# Fitting a minibinder to a peptidase A2 domain

The surface this binder covers combines a short helix, a patch of greasy side chains and a strand whose backbone is open for hydrogen bonding. It belongs to a peptidase A2 domain-containing protein from an unclassified Candidatus Omnitrophota organism. Every structure and outcome here is a computed prediction, untested by experiment.

The target: MAKSFTLKLPHLRENGPTCQIVLKPSDPAIEELRLEKKDVPTIRVSALIDTGASTTAISQKVIKKLRLVARGTTKVYTSNKDSEIRNEYDVALEFDTDAYIRILRVLDANLEDHSIDCLIGRDVLAHGTLIYNGPEKQITLSF

The starting binder, 64 residues long: MEKKKYKIKYLIVRPEGEDSTYFNPYTAREDAESPEAAIESLKSEYKDPIFGNDAEIVSIEELN

Computed backbone of the complex, before any changes:
Amino acid sequence: MAKSFTLKLPHLRENGPTCQIVLKPSDPAIEELRLEKKDVPTIRVSALIDTGASTTAISQKVIKKLRLVARGTTKVYTSNKDSEIRNEYDVALEFDTDAYIRILRVLDANLEDHSIDCLIGRDVLAHGTLIYNGPEKQITLSF
Amino acid sequence: MEKKKYKIKYLIVRPEGEDSTYFNPYTAREDAESPEAAIESLKSEYKDPIFGNDAEIVSIEELN
Repeated sequence: MAKSFTLKLPHLRENGPTCQIVLKPSDPAIEELRLEKKDVPTIRVSALIDTGASTTAISQKVIKKLRLVARGTTKVYTSNKDSEIRNEYDVALEFDTDAYIRILRVLDANLEDHSIDCLIGRDVLAHGTLIYNGPEKQITLSF
Repeated sequence: MEKKKYKIKYLIVRPEGEDSTYFNPYTAREDAESPEAAIESLKSEYKDPIFGNDAEIVSIEELN
């Protein structure tokens, strides 16, 4: 289903292409919470659209607020020979324009120093079109 | 055709997750004619070509 949004960002160069999103536990995790008669946590955060990130990542604040449990691990390679094992989590991600991802496997990251709580990576962007319009200080993302 | 209720434990896995481990399975409830149909119904949710993953079944149980 095609969904598209355009945002005017007066400080696009300085702050990068950011948007507001809502994060929740994944849809299946929400169903488990409802069967257990527990509240469903949500959080609204700023996300940076980051073509340099291969995988979408979230801050520890998000993990704590949504009470996420790790659903797996993956190996992440650095630019040298080293790698590390990172926890993976599942979230639902909602854009303001009704674009919705029911389950997205994400990494944790230390983002709390940057006023954003999510990096939207190429795992999401591979399925859409991103237009970065510097002169108009706007972005468009379509799925 | 009579539908039965099934409880399915499953993991969400990625097709390219060679360096990945998976744990803490999800639980789903499916109404279906058979356990095989319940599993197929669940797996069809992960055939979305945009954000698709796969469901690896851990267990299935019929509920009364």

A binder loop, residues 19 to 24, runs along the target's strand from Arg71 to Lys75. The binder's Tyr26 sits between that strand and the helix bearing the target's Pro28, Ala29 and Glu32. The binder's Ile12 and Phe51 cover the target's Ile103 and Ile101, respectively.

A script picks the changes. Each candidate is built from, and compared with, the best design so far, called the parent.

## The loop along the target's strand

F23Y is level with the parent by the score. Either ring lies across the target's Ala70 to Thr73, with the same backbone hydrogen bond to Arg71. The added hydroxyl finds no partner on the target, and Phe stays.

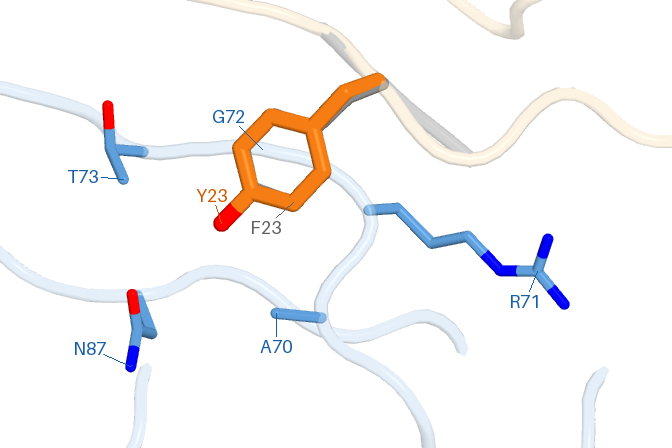
F23Y beside the target's Ala70 to Thr73, with the old side chain gray, the new one orange and target residues blue. Each close-up shows one of several predicted models, with close polar atoms joined by dashes; the text goes by what most predictions agree on, which may be fewer bonds.

T21S, in the same loop, also ties. Ser keeps both the backbone pairing and the additional hydrogen bond with the target's Thr73, so the methyl group of Thr seems dispensable. The parent is unchanged.

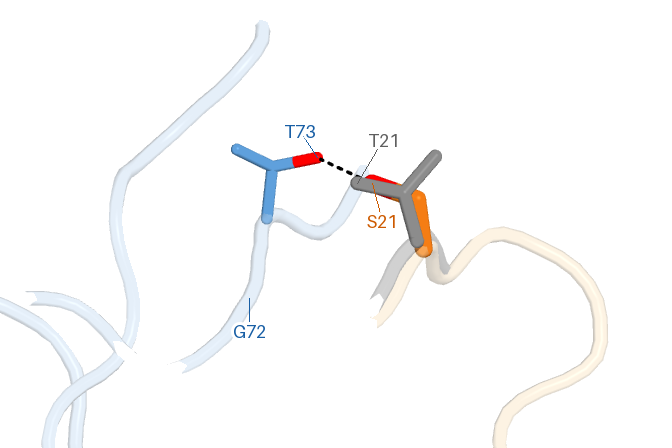
T21S next to the target's Gly72 and Thr73.

## The binder's helix and the interface edges

E45R is superior by the score and becomes the parent. The Glu on the binder's helix only grazes the target's Arg102, whereas Arg makes a backbone hydrogen bond to it and a salt bridge with the target's Glu31. The binder's Tyr26 and Arg29 also gain packing against the target's Glu32 and Leu35, respectively. Replacing a negative charge near an acidic helix plausibly helps.

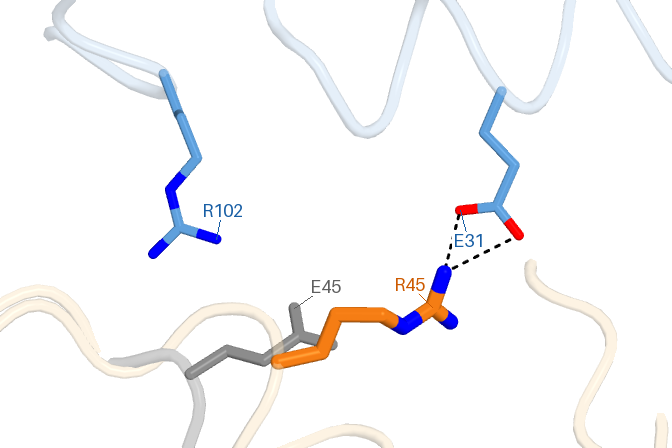
E45R with the target's Glu31 and Arg102.

K5R with D19E makes no difference to the standing and is not kept. Position 5, on the binder's first strand, has no lasting target contact either way. In the loop, Glu19 gives up Asp's backbone pairing with the target's Lys75 but still packs there, and adds packing and a hydrogen bond with Tyr77, perhaps an even trade.

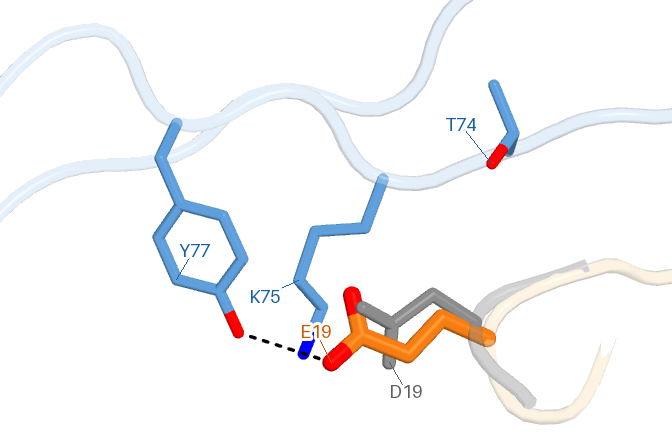
D19E near the target's Thr74, Lys75 and Tyr77.

## The nonpolar contacts

Y26L with I50N comes out even, leaving the parent in place. On the binder's second strand, Leu26 loses Tyr's hydrogen bonds to the target's Ser26 and Asp90 but still rests on Pro28, Ala29 and Arg71, which suggests that this packing matters more than the hydroxyl. In a binder loop, Asn50 preserves Ile's packing and backbone hydrogen bond with the target's His127.

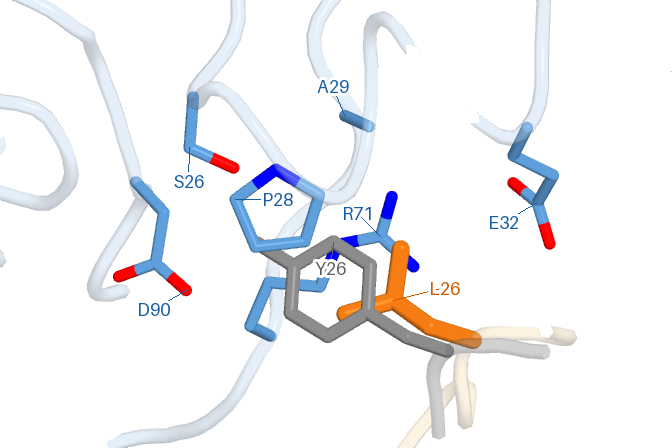
Y26L among the target's Ser26, Pro28, Ala29, Arg71 and Asp90.

I12F with R45Q is level too, and is set aside. On the first strand, Phe12 retains Ile's contacts with the target's Ile103 and Arg105 and also reaches Pro28. Gln45 keeps the backbone bond to the target's Arg102 without the Glu31 salt bridge. Removing the original Glu may therefore count for more than adding a positive charge, unless Phe12 is masking a loss.

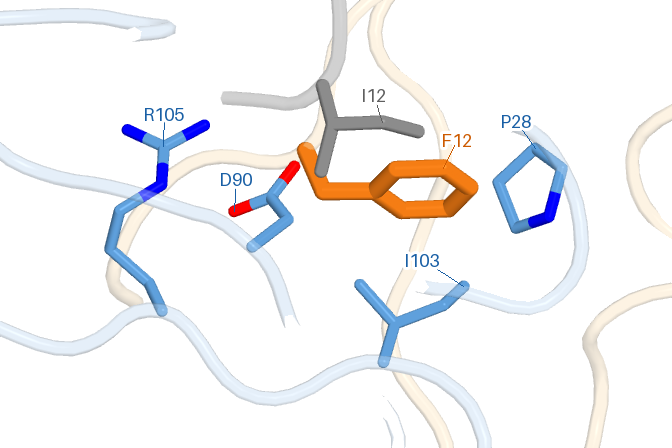
I12F with the target's Pro28, Ile103 and Arg105.

R29V with P35A is superior by the score, and both changes pass into the parent. Val29 packs against the target's Leu35 just as Arg did, and position 35 on the binder's helix has no stable target contact before or after. The contacts don't explain the gain. Val generally suits strands and Ala suits helices, so the binder's own fold may benefit, but neither change can be credited alone.

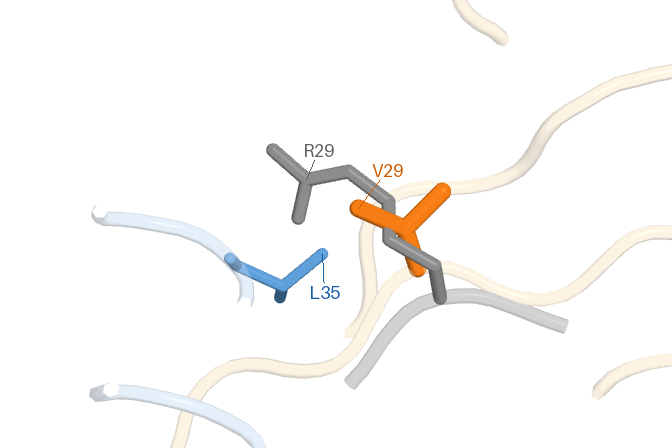
R29V beside the target's Leu35.

## The long loop and its neighbors

Y22N ties with this parent and is not adopted. The loop's Tyr only brushes the target's Arg71, Gly72 and Arg105, while Asn hydrogen bonds to Arg105. An exposed bond like this competes with water, which may be why it brings no advantage.

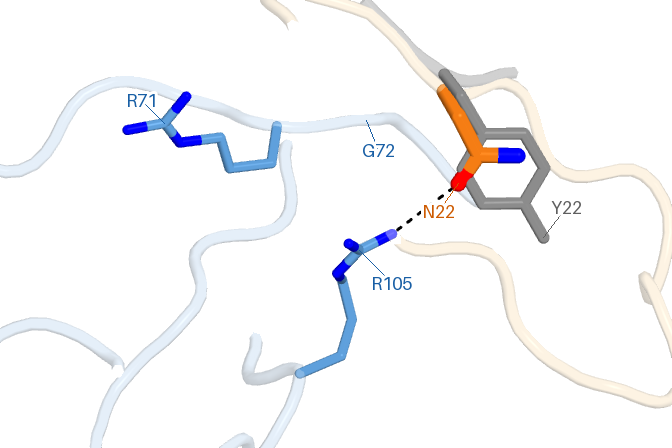
Y22N near the target's Arg71, Gly72 and Arg105.

T21I with F23H is also even by the score, so the parent stands. Ile21 has no hydroxyl and keeps only the backbone pairing with the target's Thr73. His23 covers the target's Gly72 and Thr73, less ground than Phe, but still pairs with the Arg71 backbone. The main chain seems to do much of this loop's work.

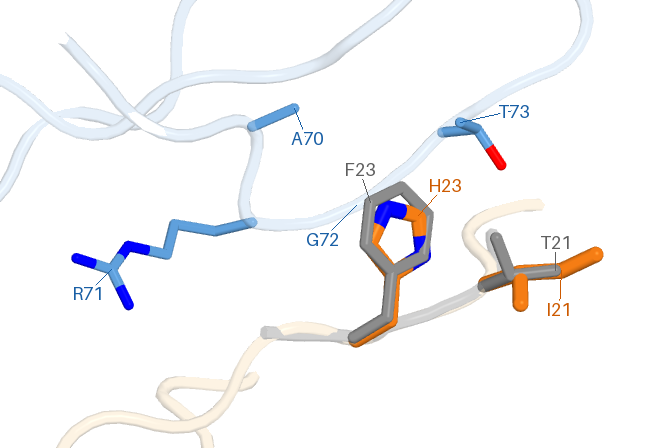
F23H and T21I along the target's Ala70 to Thr73.

R14K with A28V is inferior by the score and is dropped. Lys14 packs on the target's Arg105 as the loop's Arg did, without the close approach of like charges. On the second strand, Ala28 scarcely meets the target's Leu35, while Val lies against Glu31. The binder's Val29 loses its contact with Leu35, and its Tyr46 loses a hydrogen bond to Glu31. Val28 may crowd the target's helix, though either change could be responsible.

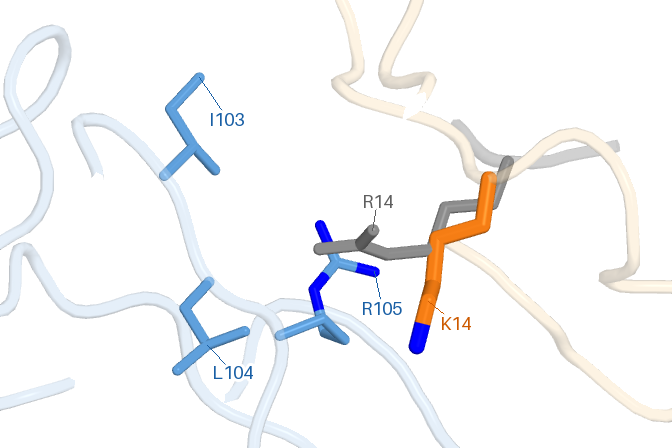
R14K beside the target's Ile103, Leu104 and Arg105.

D19E, now on its own, is level and is not carried forward. Glu keeps the backbone pairing and packing with the target's Lys75, and exchanges Asp's hydrogen bond to Tyr77 for a salt bridge with Lys75. Either acid seems to serve here.

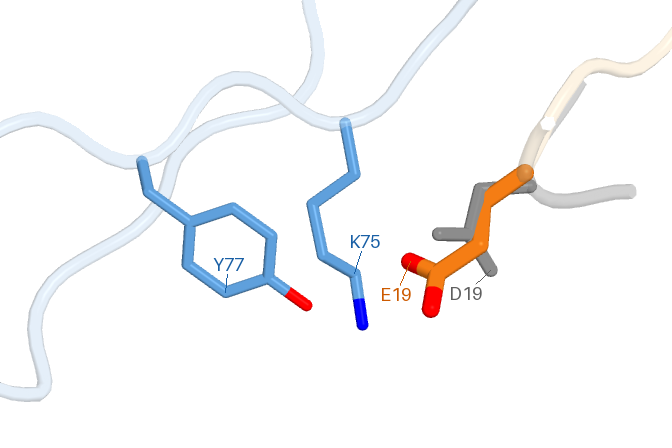
D19E with the target's Lys75 and Tyr77.

## Between the target's strand and helix

T21L with Y26Q proves inferior by the score, and the parent stays. Leu21 keeps just the backbone pairing with the target's Thr73, as Ile did without apparent cost. Gln26 holds on to the target's Arg71 but loses packing with Pro28, Ala29 and Glu32, plus the hydrogen bonds to Ser26 and Asp90. That lost packing is the likelier cause, although the changes are not separated.

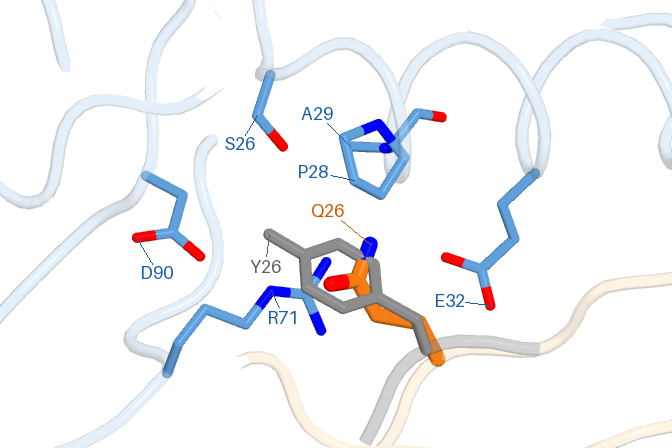
Y26Q among the target's Ser26, Pro28, Ala29, Glu32, Arg71 and Asp90.

N24D is inferior as well and is discarded. In the loop, Asn hydrogen bonds to the backbone of the target's Ala70. Asp keeps the main-chain bond to the target's Arg71 but loses the one to Ala70, probably because a carboxylate cannot donate a hydrogen as an amide can. The binder's Arg45 also loses its salt bridge.

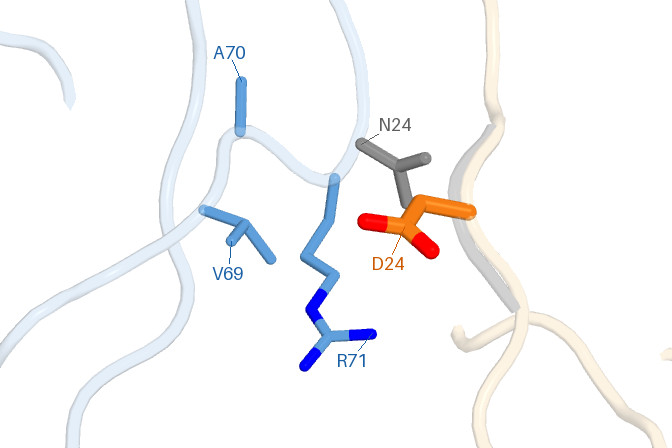
N24D next to the target's Val69, Ala70 and Arg71.

By the score, T27R with N53K is inferior, and neither change is kept. On the second strand, Arg27 retains Thr's backbone bond to the target's Glu32 and adds salt bridges with Glu32 and Glu36. In a loop, Lys53 forfeits Asn's hydrogen bond to the target's Ile103 backbone and only skims Ile103 and Arg105. That lost bond, or a positive charge near Arg105, may outweigh the exposed salt bridges.

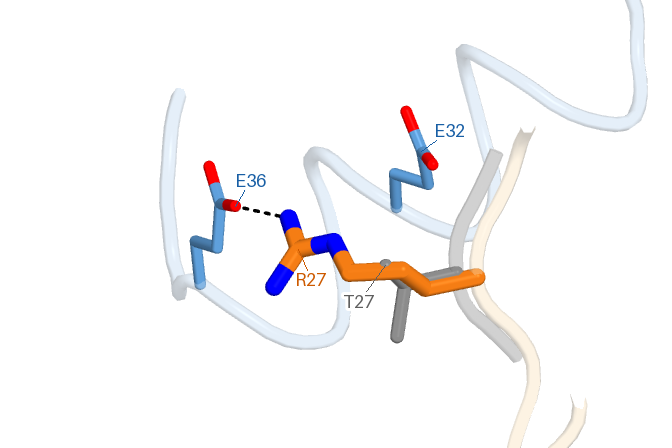
T27R facing the target's Glu32 and Glu36.

## Around the target's Arg71 and Arg105

R14Y with F23L finishes level, so the parent remains. Tyr14 still packs on the target's Arg105, replacing the like-charge encounter with a hydrogen bond to its backbone. Leu23 keeps the backbone pairing with the target's Arg71 but covers only Arg71 and Gly72. The binder's Thr21 loses a bond to the target's Thr73, and its Arg45 and Tyr46 let go of the target's Glu31. Gains and losses may cancel.

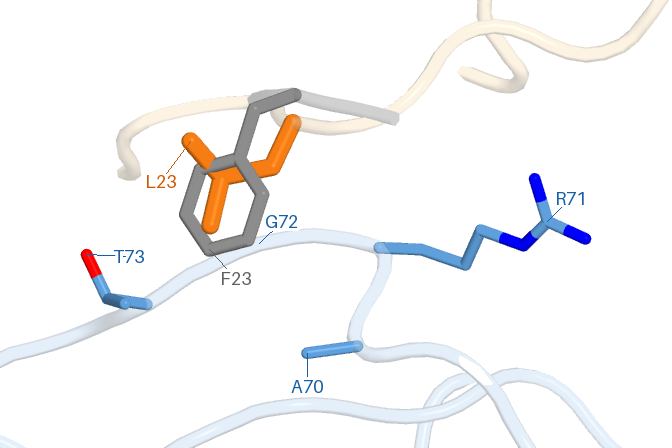
F23L against the target's Ala70 to Thr73.

Y22F is another tie and is left behind. Phe packs on the target's Arg105, which Tyr only brushes, and the binder's Asp19 gains a salt bridge with the target's Lys75. With Tyr, Asn and Phe faring alike, this loop position looks permissive.

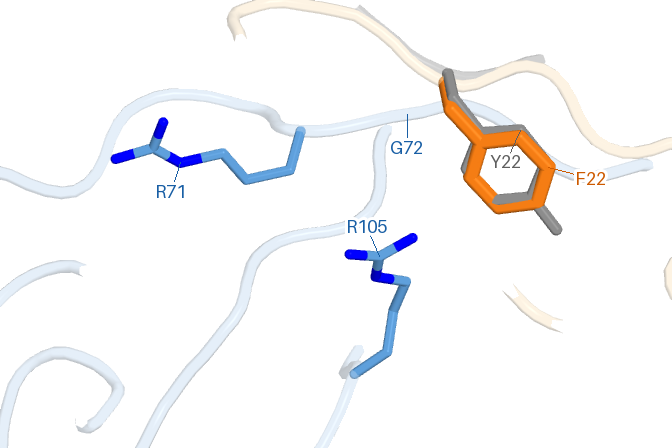
Y22F near the target's Arg71, Gly72 and Arg105.

Y26W is far inferior by the score and is rejected. Trp still packs on the target's Pro28, Ala29, Glu32 and Arg71, and adds Asp90, but loses the hydrogen bonds to Ser26 and Asp90. Leu lacked those bonds too and held level, so bulk is the more plausible problem. The binder's Val29 comes away from the target's Leu35, consistent with a large ring displacing the strand.

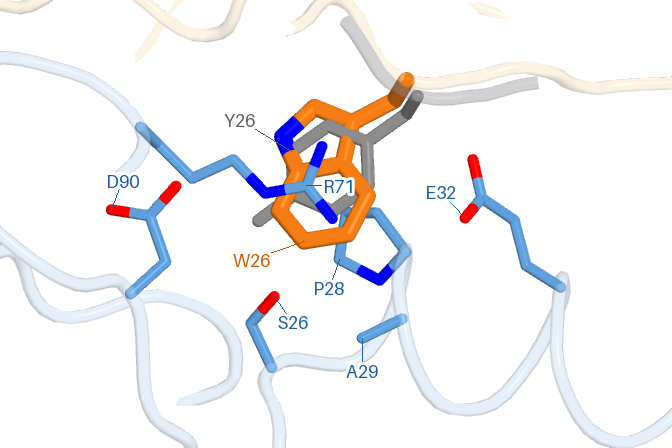
Y26W among the target's Ser26, Pro28, Ala29, Glu32, Arg71 and Asp90.

E18P with T21D is superior by the score, and both changes are kept. Glu18 has no settled target contact, and Pro only grazes the target's Thr74. Asp21 retains just the backbone pairing with the target's Thr73. Between them, the binder's Asp19 gains a backbone bond to the target's Thr74 and its Ser20 bonds to the target's Glu88, while the binder's Arg45 and Tyr46 lose their bonds to Glu31. Pro may stiffen the loop, or Asp may suit the basic residues along the target's strand, but their effects cannot be told apart.

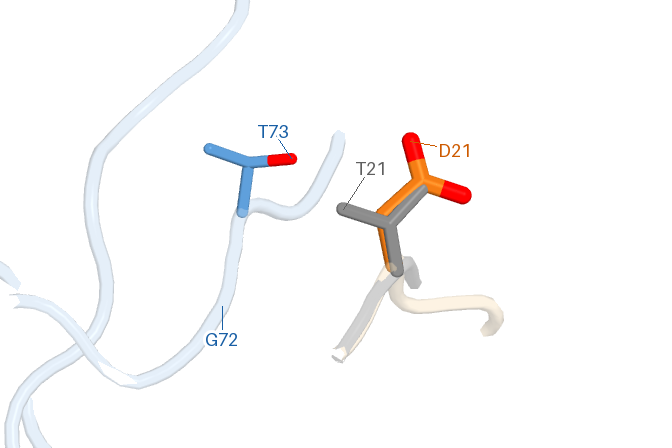
T21D beside the target's Gly72 and Thr73.

## What this target wants

The best design carries E18P, T21D, R29V, P35A and E45R. It is far superior to the start by the score, and its interface is predicted with confidence.

Its sequence: MEKKKYKIKYLIVRPEGPDSDYFNPYTAVEDAESAEAAIESLKSRYKDPIFGNDAEIVSIEELN

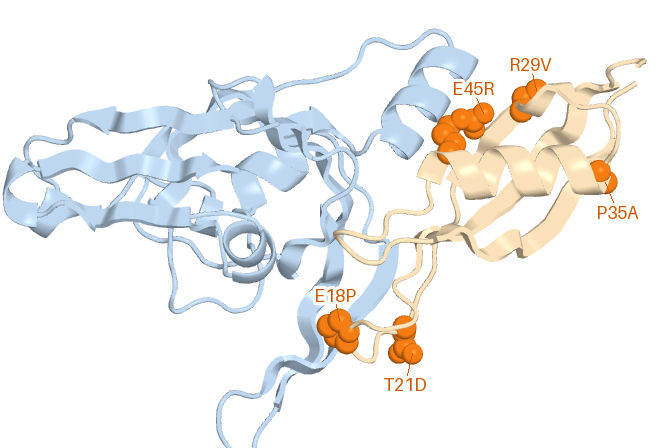
The final complex, with the target pale blue, the binder pale orange and side chains that differ from the start as orange spheres.

The predictions favor a loop that pairs with the target's Arg71 and Thr73 backbone through binder positions 23 and 21. Side chains there can vary, but position 24 prefers Asn, whose amide bonds to the target's Ala70 backbone. Position 26 is best served by Tyr, or perhaps Leu, packed on the target's Pro28, Ala29 and Arg71.

Around these, the modelled interface rests on nonpolar contacts: the binder's Ile12 and Tyr46 on the target's Pro28 and Ile103, its Phe51 on Ile101, Leu104 and His127, and its Val29 on Leu35. Tyr46 and Phe51 were never varied, so their importance is inferred from contacts alone. The predictions also favor Arg, or possibly Gln, over Glu at 45, and two pairs: Val29 with Ala35, and Pro18 with Asp21.

They argue against Trp at 26 and Asp at 24. Less certainly, because these came with second changes, they disfavor Gln at 26, Val at 28 and Lys in place of Asn53. Extra salt bridges at the rim do not reliably improve a design.